# Antibody Mutations Against an Arthrobacter ABM Domain

The target is an ABM domain-containing protein from an unclassified Arthrobacter. The site centres on a loop rich in glycine, proline and serine, flanked by strands and the end of a helix.

Target sequence: MFARVSTYQPGPDSSGAPTDDTVSRVLQLPGCLGIYYLLGKDSKSLSITLWEDEAALAGSQEAAAKIRTETSAEQHMQILGVEEFEVLTRQLKD

Starting antibody Fv: VH: QVQLQQPGAELVRPGASVKLSCKASGYDFDKFFMNWFKQRPDQGLEWIGRIKPLVGSTHYNQKFKDKAILTVDRSSSTAYMQLSSLTSEDSAVYYCTRLFFGLRPEYTSSYWGQGTSVTVSS VL: DVVMTQTPLSLPVSLGDQASISCRSSQTLVDSNGNTYLHWYLQKPGQSPKLLIYKASNRASGVPDRFSGSGSGTDFTLKISRVEAEDLGVYFCSQSHEFPMTFGGGTKLEIK

Co-folded model of the target and the binder:
């Protein structure tokens, strides 16, 4: 399992939410297992997308970047960084 | 239709605190930032801060971070702003707003409450 | 903070005249995507601000086409081609490019 972590700064006039369309477009990408959308203090924001394997992560790069650029322009978000990780541990309480 | 309902007036004593309410309806309260503004006739409009109701995360104008505390009650779709240590400089109209200026008209919104007039009197 | 400077502070007009209101920001309001985060509001006595123009030149829903916004960078103009009685009140420019959001001091549009 792999993750892509994108860091954002939502602007003062941002809705503060991805649209349902944006979430749906990400979930339709081959090998996407899910998305977390996080908001911290002082408008610090992240998305975490989960991918079934490294090939799915790499194969999604262009489509994910297009969605990120379009959504950031729509939402007045600054893209601060994009990083990729292998998931070492995943435990969710039932 | 989107509505932001605020009480019309609050009369308070110097040194006290007041908790202003903003009841939202007609949209998904959890998903959008709720902004707060202060308006005085001699100082214009000032942004106080915003809160994301789903998570309770806040962002304050540095000028107001020791004056205002933003909270929500998600079950009643109500945002709150507590103002502390009130002085005559806090006498103003306070607005809650939902603002989003997207690229497409259907994602662009500017919804304002009717404002609460706070009067701090000795 | 981004300083927003409006001129004039008071603008007396006759009904049917063209009106022009200027707004200047202390720094650019254009982001890396080319979007301009300058907005115009009208506030009538006892009412909340009403959005007229967003992102420099886009009319908000229900705003008549006699209102137009122009400018880029740091210098912006709101024009009203033929002033009507319902247009009277205080006009504010605002920026949402940088935190904190800031507003101009207002321009009162009033009858001569």
């Amino acid at each position: 399992m792999f993750a892509r972590v994108s860091t954002y700064q939502p602007g003062p006039d941002s809705s503060g939410a991805p649209t349902d369309d944006t979430v749906s477009r990400v979930l339709q990408l081959p090998g996407c297992l899910g998305i977390y959308y996080l908001l911290g203090k002082d408008s610090k924001s992240l998305s975490i997308t989960l991918w079934e394997d490294e090939a799915a992560l790499a194969g999604s790069q262009e489509a994910a970047a297009k969605i990120r650029t379009e959504t950031s322009a729509e939402q007045h978000m600054q893209i601060l960084g994009v990083e990729e990780f292998e998931v070492l541990t995943r435990q969710l309480k039932d | 239709q989107v509505q932001l309902q605020q009480p019309g007036a609050e009369l308070v004593r110097p040194g006290a605190s007041v908790k202003l309410s903003c009841k939202a309806s007609g949209y998904d309260f959890d998903k959008f930032f709720m902004n707060w503004f202060k308006q005085r006739p001699d100082q214009g409009l000032e942004w106080i801060g915003r809160i994301k109701p789903l998570v309770g995360s806040t962002h304050y104008n540095q000028k107001f971070k020791d004056k205002a505390i933003l909270t929500v009650d998600r079950s009643s779709s109500t945002a709150y702003m507590q103002l502390s240590s009130l002085t005559s400089e806090d006498s103003a109209v306070y607005y809650c707003t939902r603002l989003f200026f997207g690229l497409r008209p259907e994602y662009t919104s500017s919804y304002w409450g009717q404002g609460t007039s706070v009067t701090v009197s000795s | 903070d981004v300083v927003m400077t409006q001129t004039p502070l008071s603008l007396p007009v006759s009904l049917g005249d063209q009106a022009s209101i200027s707004c200047r920001s202390s720094q650019t309001l254009v982001d890396s995507n080319g979007n301009t985060y300058l907005h115009w509001y009208l506030q009538k006595p006892g009412q909340s601000p009403k959005l007229l123009i967003y992102k420099a030149s886009n009319r908000a829903s229900g705003v008549p086409d006699r209102f137009s916004g122009s400018g880029s960078g740091t210098d912006f103009t709101l024009k009203i081609s033929r002033v009507e009685a319902e247009d009277l009140g205080v006009y504010f420019c605002s920026q949402s490019h940088e935190f904190p959001m800031t507003f101009g001091g207002g321009t009162k549009l009033e009858i001569k």

All structures and binding effects here are computed rather than measured, and may be mistaken. Numbering is sequential along each chain. Antibody residues carry VH or VL; all others are the target's. Each step is compared with the parent sequence, the best design so far.

## The contacts along the target loop

Problem 1. VH Phe33 packs against Ser15, Gly16 and Leu39. Does alanine in its place make a better binder?

Solution. No, a worse one is predicted. No reliable pose emerges, but a methyl group probably cannot bridge the loop and Leu39 as the ring does.

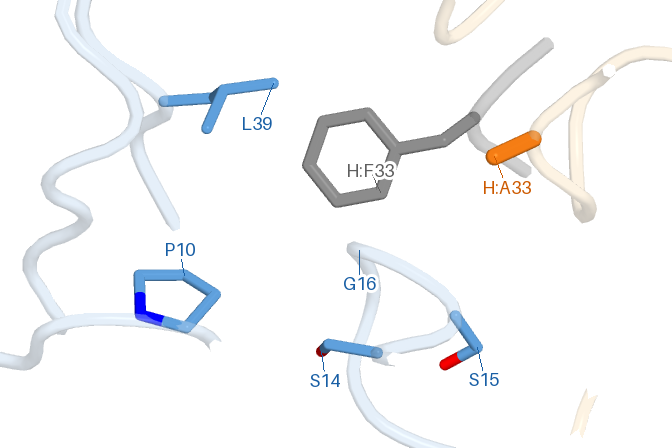
Alanine in place of VH Phe33 near Ser15, Gly16 and Leu39, with the old side chain gray, the new one orange and the target's residues blue. Here and below, any dashes link polar atoms that lie close in one sampled model; the text counts only contacts that most of the models share.

Problem 2. VL Phe99 lies against Gly11 and Pro12. Does leucine in its place help the antibody stick?

Solution. No, predicted binding is far worse, and the pose is uncertain. Glycine and proline often pack well against flat rings, which branched leucine may imitate poorly.

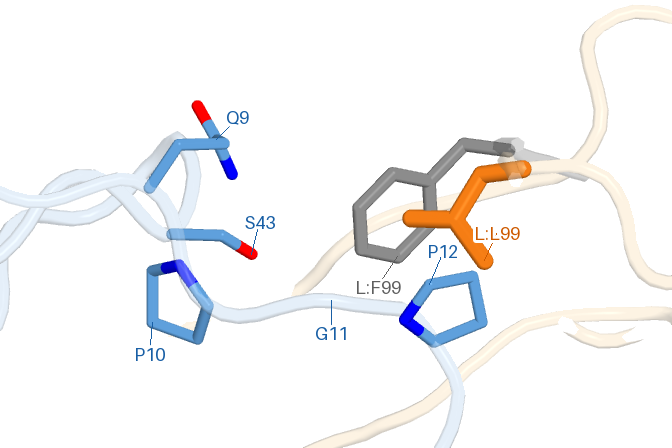
Leucine in place of VL Phe99, with Gly11 and Pro12.

Problem 3. VH Phe100 contacts Ser14, Ser15 and Gln75, while VL Met101 contacts Pro12. Assess the affinity with glutamine in place of VH Phe100 and tyrosine in place of VL Met101.

Solution. It is likely to fall sharply. Without a dependable pose, neither the lost VH ring nor the added VL bulk can be singled out.

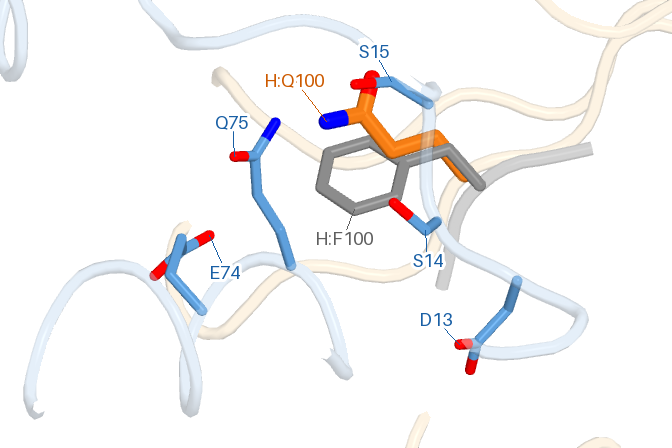
Glutamine in place of VH Phe100, with Ser14, Ser15 and Gln75.

Problem 4. VL Ser32 has no steady contact, while VL Phe99 covers Gly11 and Pro12. Is aspartate in place of VL Ser32, with leucine in place of VL Phe99, harmful or helpful?

Solution. Very harmful, by prediction, and the pose is unresolved. Leucine alone does similar damage, so this says little about aspartate.

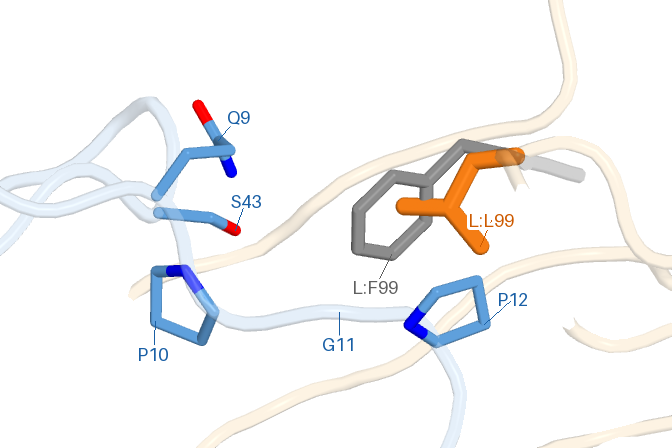
Leucine in place of VL Phe99, beside Pro10, Gly11 and Pro12.

Problem 5. Would threonine in place of VH Phe100 (on Ser14, Ser15 and Gln75), with leucine in place of VL Phe99 (on Gly11 and Pro12), strengthen the grip?

Solution. No, the modelled grip weakens. Threonine only grazes Asp13 and Ser15, and leucine keeps just Pro12. Contacts appear at Lys41 and Glu74, but hydrogen bonds to Asp42 and Ser43 disappear. The two smaller side chains seem to support the loop less well.

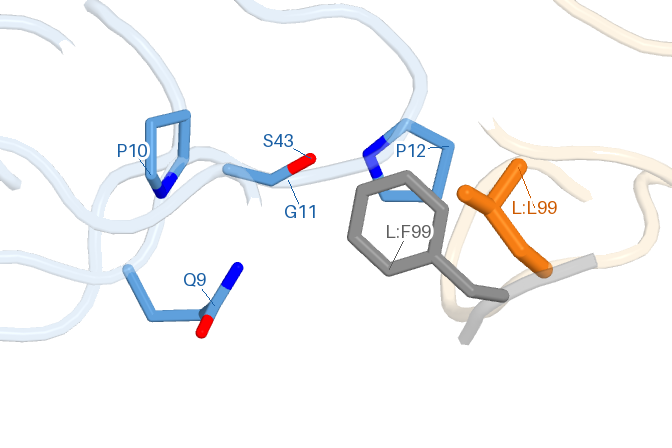
Leucine in place of VL Phe99, with Gly11, Pro12 and Ser43.

## The helix and strand flanks

Problem 6. VL Asn33 rests against Ala73. Does leucine in its place give a better or a worse binder?

Solution. A worse one, as computed. Leucine still meets Ala73, and VH Arg104 gains a salt bridge with Asp21, but VH Phe33 loses Leu39 and hydrogen bonds to Asp42 and Ser43 vanish. A shift of the whole antibody may be responsible; the local contact offers no explanation.

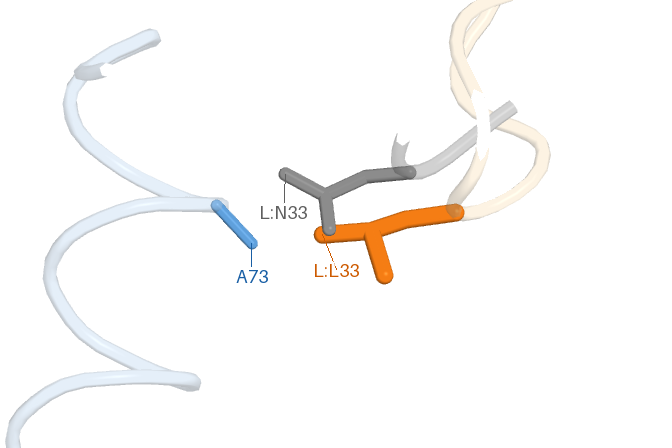
Leucine in place of VL Asn33, with Ala73.

Problem 7. Does tyrosine in place of VH Phe100 (on Ser14, Ser15 and Gln75), with leucine in place of VL Phe99 (on Gly11 and Pro12), make a better binder?

Solution. No, a far worse one is predicted, with no trustworthy pose. Leucine could account for that alone, leaving tyrosine's effect unknown.

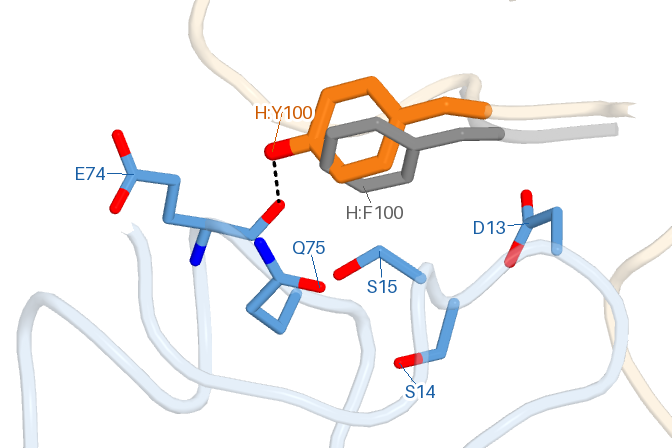
Tyrosine in place of VH Phe100, with Ser14, Ser15 and Gln75.

Problem 8. VH Lys52 hydrogen-bonds to the Gly16 backbone and packs against Leu39. Does tyrosine in its place help the antibody stick?

Solution. Yes, predicted binding improves, and this becomes the parent sequence. Tyrosine packs against both Gly16 and Leu39. A broad ring probably suits this exposed backbone and nonpolar side chain better than flexible, charged lysine. The gain comes despite losing lysine's hydrogen bond and a backbone bond between VH Phe101 and Asp13.

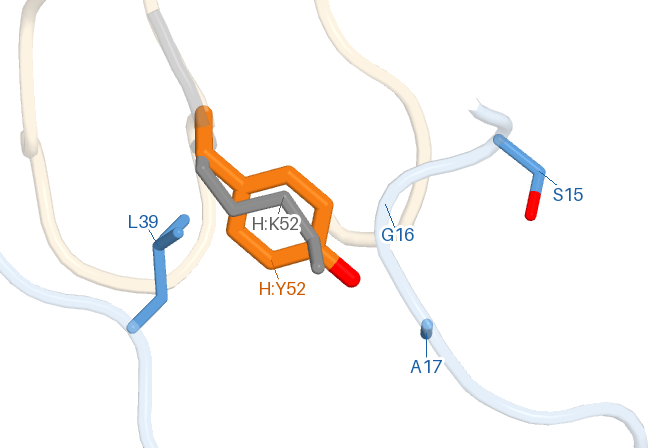
Tyrosine in place of VH Lys52, with Gly16 and Leu39.

## CDR-H3 and CDR-L3

Problem 9. VH Tyr107 brushes Glu74, and VL Phe99 covers Gly11 and Pro12. Assess the affinity with aspartate in place of VH Tyr107 and leucine in place of VL Phe99.

Solution. A large loss is likely. Aspartate makes no lasting contact, and leucine reaches only Pro12. Despite some new loop contacts, VH Tyr52 leaves Gly16 and VL Tyr37 leaves Asp13. Given step 2, leucine is the likelier cause.

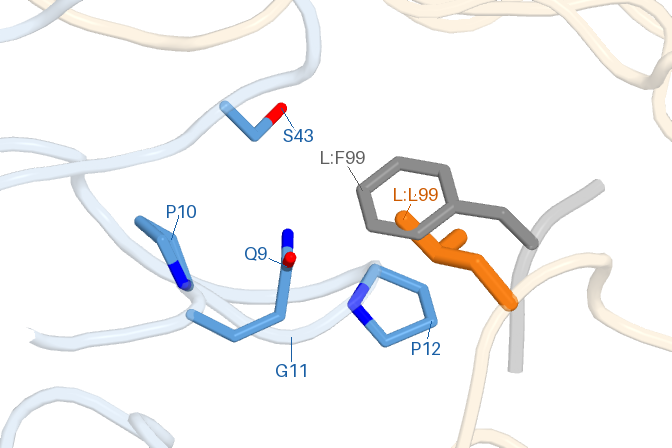
Leucine in place of VL Phe99, near Gln9, Gly11 and Pro12.

Problem 10. In the parent sequence, VH Arg104 forms a salt bridge with Glu74, and VL Phe99 covers Gly11 and Pro12. Is serine in place of VH Arg104, with tryptophan in place of VL Phe99, harmful or helpful?

Solution. Helpful, by prediction, and both mutations join the parent sequence. Serine has no steady contact. Tryptophan spreads across Pro10, Gly11, Pro12 and Ser43, and hydrogen-bonds to the Pro10 backbone. VH Arg50 trades its bond to Gly11 for bonds to Ser14, and VL Met101 reaches Asp13. The larger ring and its NH donor plausibly suit this stretch, though neither mutation is tested alone.

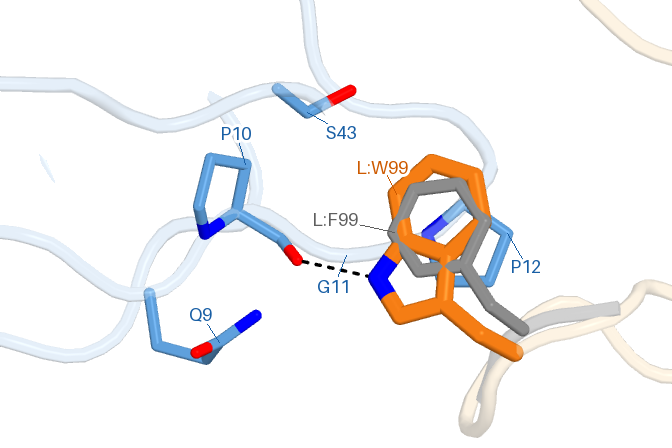
Tryptophan in place of VL Phe99, with Pro10, Gly11, Pro12 and Ser43.

Problem 11. VH Phe100 packs against Ser14, Ser15 and Gln75, while VH Tyr107 now has no steady contact. Would histidine in place of VH Phe100, with aspartate in place of VH Tyr107, strengthen the grip?

Solution. Yes, the modelled grip strengthens, and both are carried forward. Histidine retains Ser15 and Gln75 and hydrogen-bonds to the backbones of Asp13 and Glu74, while VH Leu103 gains Ala73. Aspartate sits near the like-charged Glu74, normally a drawback. A compact polar ring linking loop and helix is an appealing explanation, but the two effects are not separated.

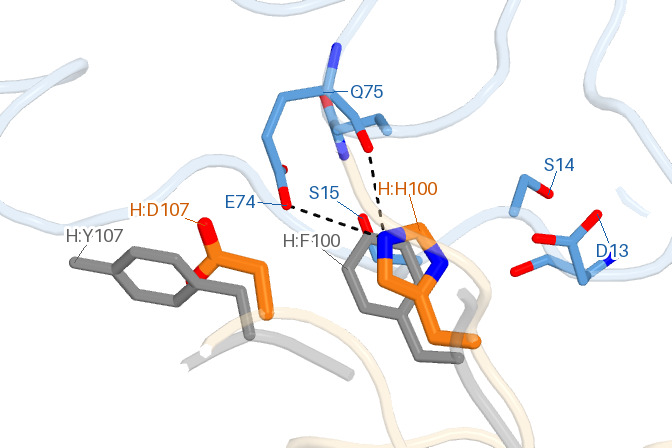
Histidine in place of VH Phe100 and aspartate in place of VH Tyr107, with Asp13, Ser15, Glu74 and Gln75.

Problem 12. VH Leu99 lightly touches Asp13, and VL Ser96 packs against and hydrogen-bonds to it. Does histidine in place of VH Leu99, with valine in place of VL Ser96, give a better or a worse binder?

Solution. A far worse one, as computed. Histidine merely grazes Ser15. Valine gains a backbone hydrogen bond to His76 but meets Asp13 without a hydroxyl. VH His100 loses its bonds to Asp13 and Glu74 and its contact with Gln75. Covering a carboxylate with a nonpolar group is probably costly, although either mutation could contribute.

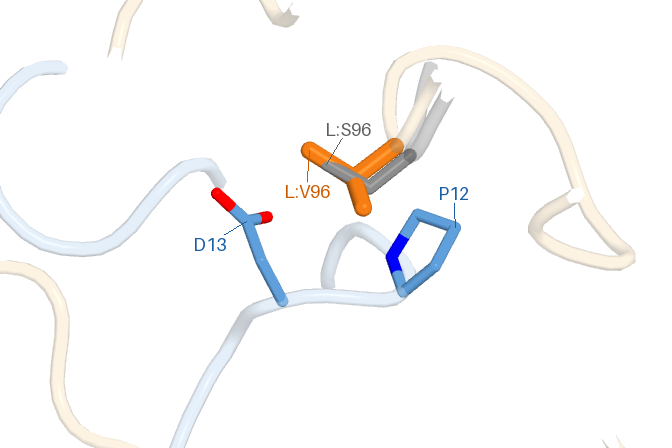
Valine in place of VL Ser96, with Pro12 and Asp13.

Problem 13. VH Phe101 packs against Asp13 and hydrogen-bonds to it through its own backbone. Does lysine in its place make a better binder?

Solution. No, a far worse one is predicted. Lysine forms no salt bridge with Asp13 and only skims Ser15. VH Arg50, VH Tyr52 and VH His100 all lose loop contacts, suggesting that the ring helps seat the loop.

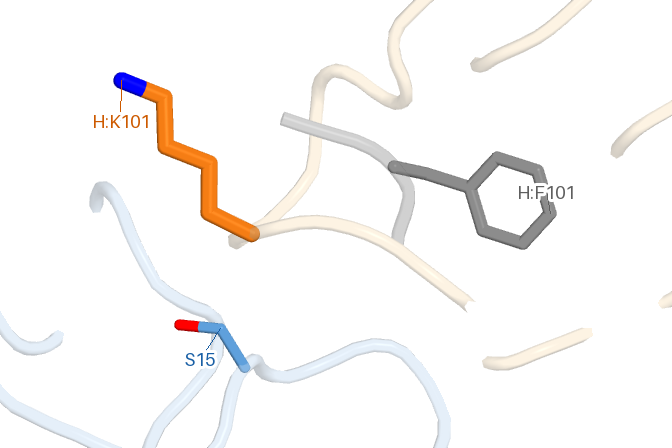
Lysine in place of VH Phe101, with Ser15, showing the old binder laid onto the new pose.

## The rim of the site

Problem 14. VH Leu103 packs against Ala73 and Glu74, and VL Ser32 just reaches Gln78. Does isoleucine in place of VH Leu103, with glutamine in place of VL Ser32, help the antibody stick?

Solution. No, predicted binding stays roughly where it was, and the parent sequence stands. Isoleucine keeps only Glu74, while glutamine packs against and hydrogen-bonds to Gln78. The changes may cancel, or both may matter little.

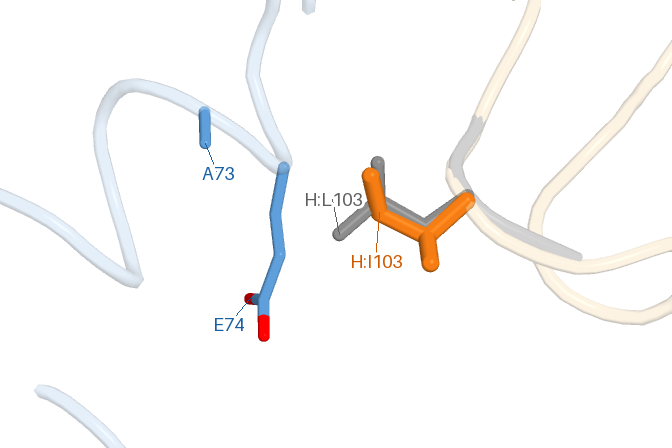
Isoleucine in place of VH Leu103, with Ala73 and Glu74.

Problem 15. VH Tyr52 covers Gly16 and Leu39. Assess the affinity with glycine in its place.

Solution. It is likely to drop steeply. Glycine holds no contact, VH Arg50 loses bonds to the Ser14 backbone and Ser43, and VH Thr58 loses its bond to Asp42. The missing bulk, perhaps with added flexibility, appears to loosen CDR-H2.

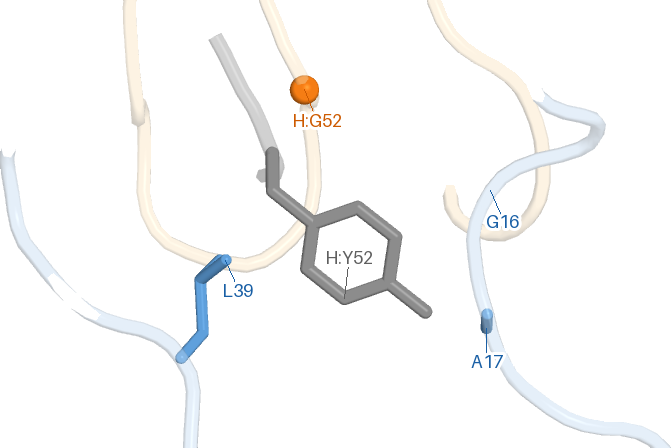
Glycine in place of VH Tyr52, with Gly16 and Leu39.

## The whole interface

The best design comes from step 11 and carries VH Tyr52, VH His100, VH Ser104, VH Asp107 and VL Trp99. It is predicted to bind far better than the starting antibody, with a confidently modelled interface.

Final sequence: VH: QVQLQQPGAELVRPGASVKLSCKASGYDFDKFFMNWFKQRPDQGLEWIGRIYPLVGSTHYNQKFKDKAILTVDRSSSTAYMQLSSLTSEDSAVYYCTRLHFGLSPEDTSSYWGQGTSVTVSS VL: DVVMTQTPLSLPVSLGDQASISCRSSQTLVDSNGNTYLHWYLQKPGQSPKLLIYKASNRASGVPDRFSGSGSGTDFTLKISRVEAEDLGVYFCSQSHEWPMTFGGGTKLEIK

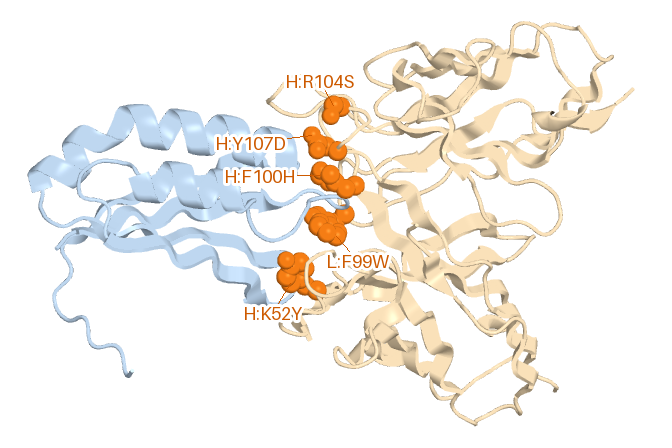
The final complex, with the target pale blue, the binder pale orange and the side chains that differ from the start as orange spheres.

The predictions favor rings along the loop from Pro10 to Gly16: tryptophan at VL 99 over Pro10 to Pro12, phenylalanine at VH 101 against Asp13, and phenylalanine at VH 33 with tyrosine at VH 52 over Gly16 and Leu39.

Polar partners complete the favored interface. VL Ser96 bonds to Asp13, VH His100 links the Asp13 and Glu74 backbones, and VH Arg50, VH Thr58 and VH His59 together hold the loop, Asp42 and Ser43. Support for VL Trp99 and VH His100 comes from paired mutations, and the value of VH Ser104 and VH Asp107 is unsettled.

The predictions argue against stripping the side chains at VH 33 or VH 52, against leucine at VL 99 or VL 33, against lysine at VH 101 and, less certainly, against losing the hydroxyl at VL 96. Overall, they favor close ring packing and backbone hydrogen bonds over simply matching the target's charges.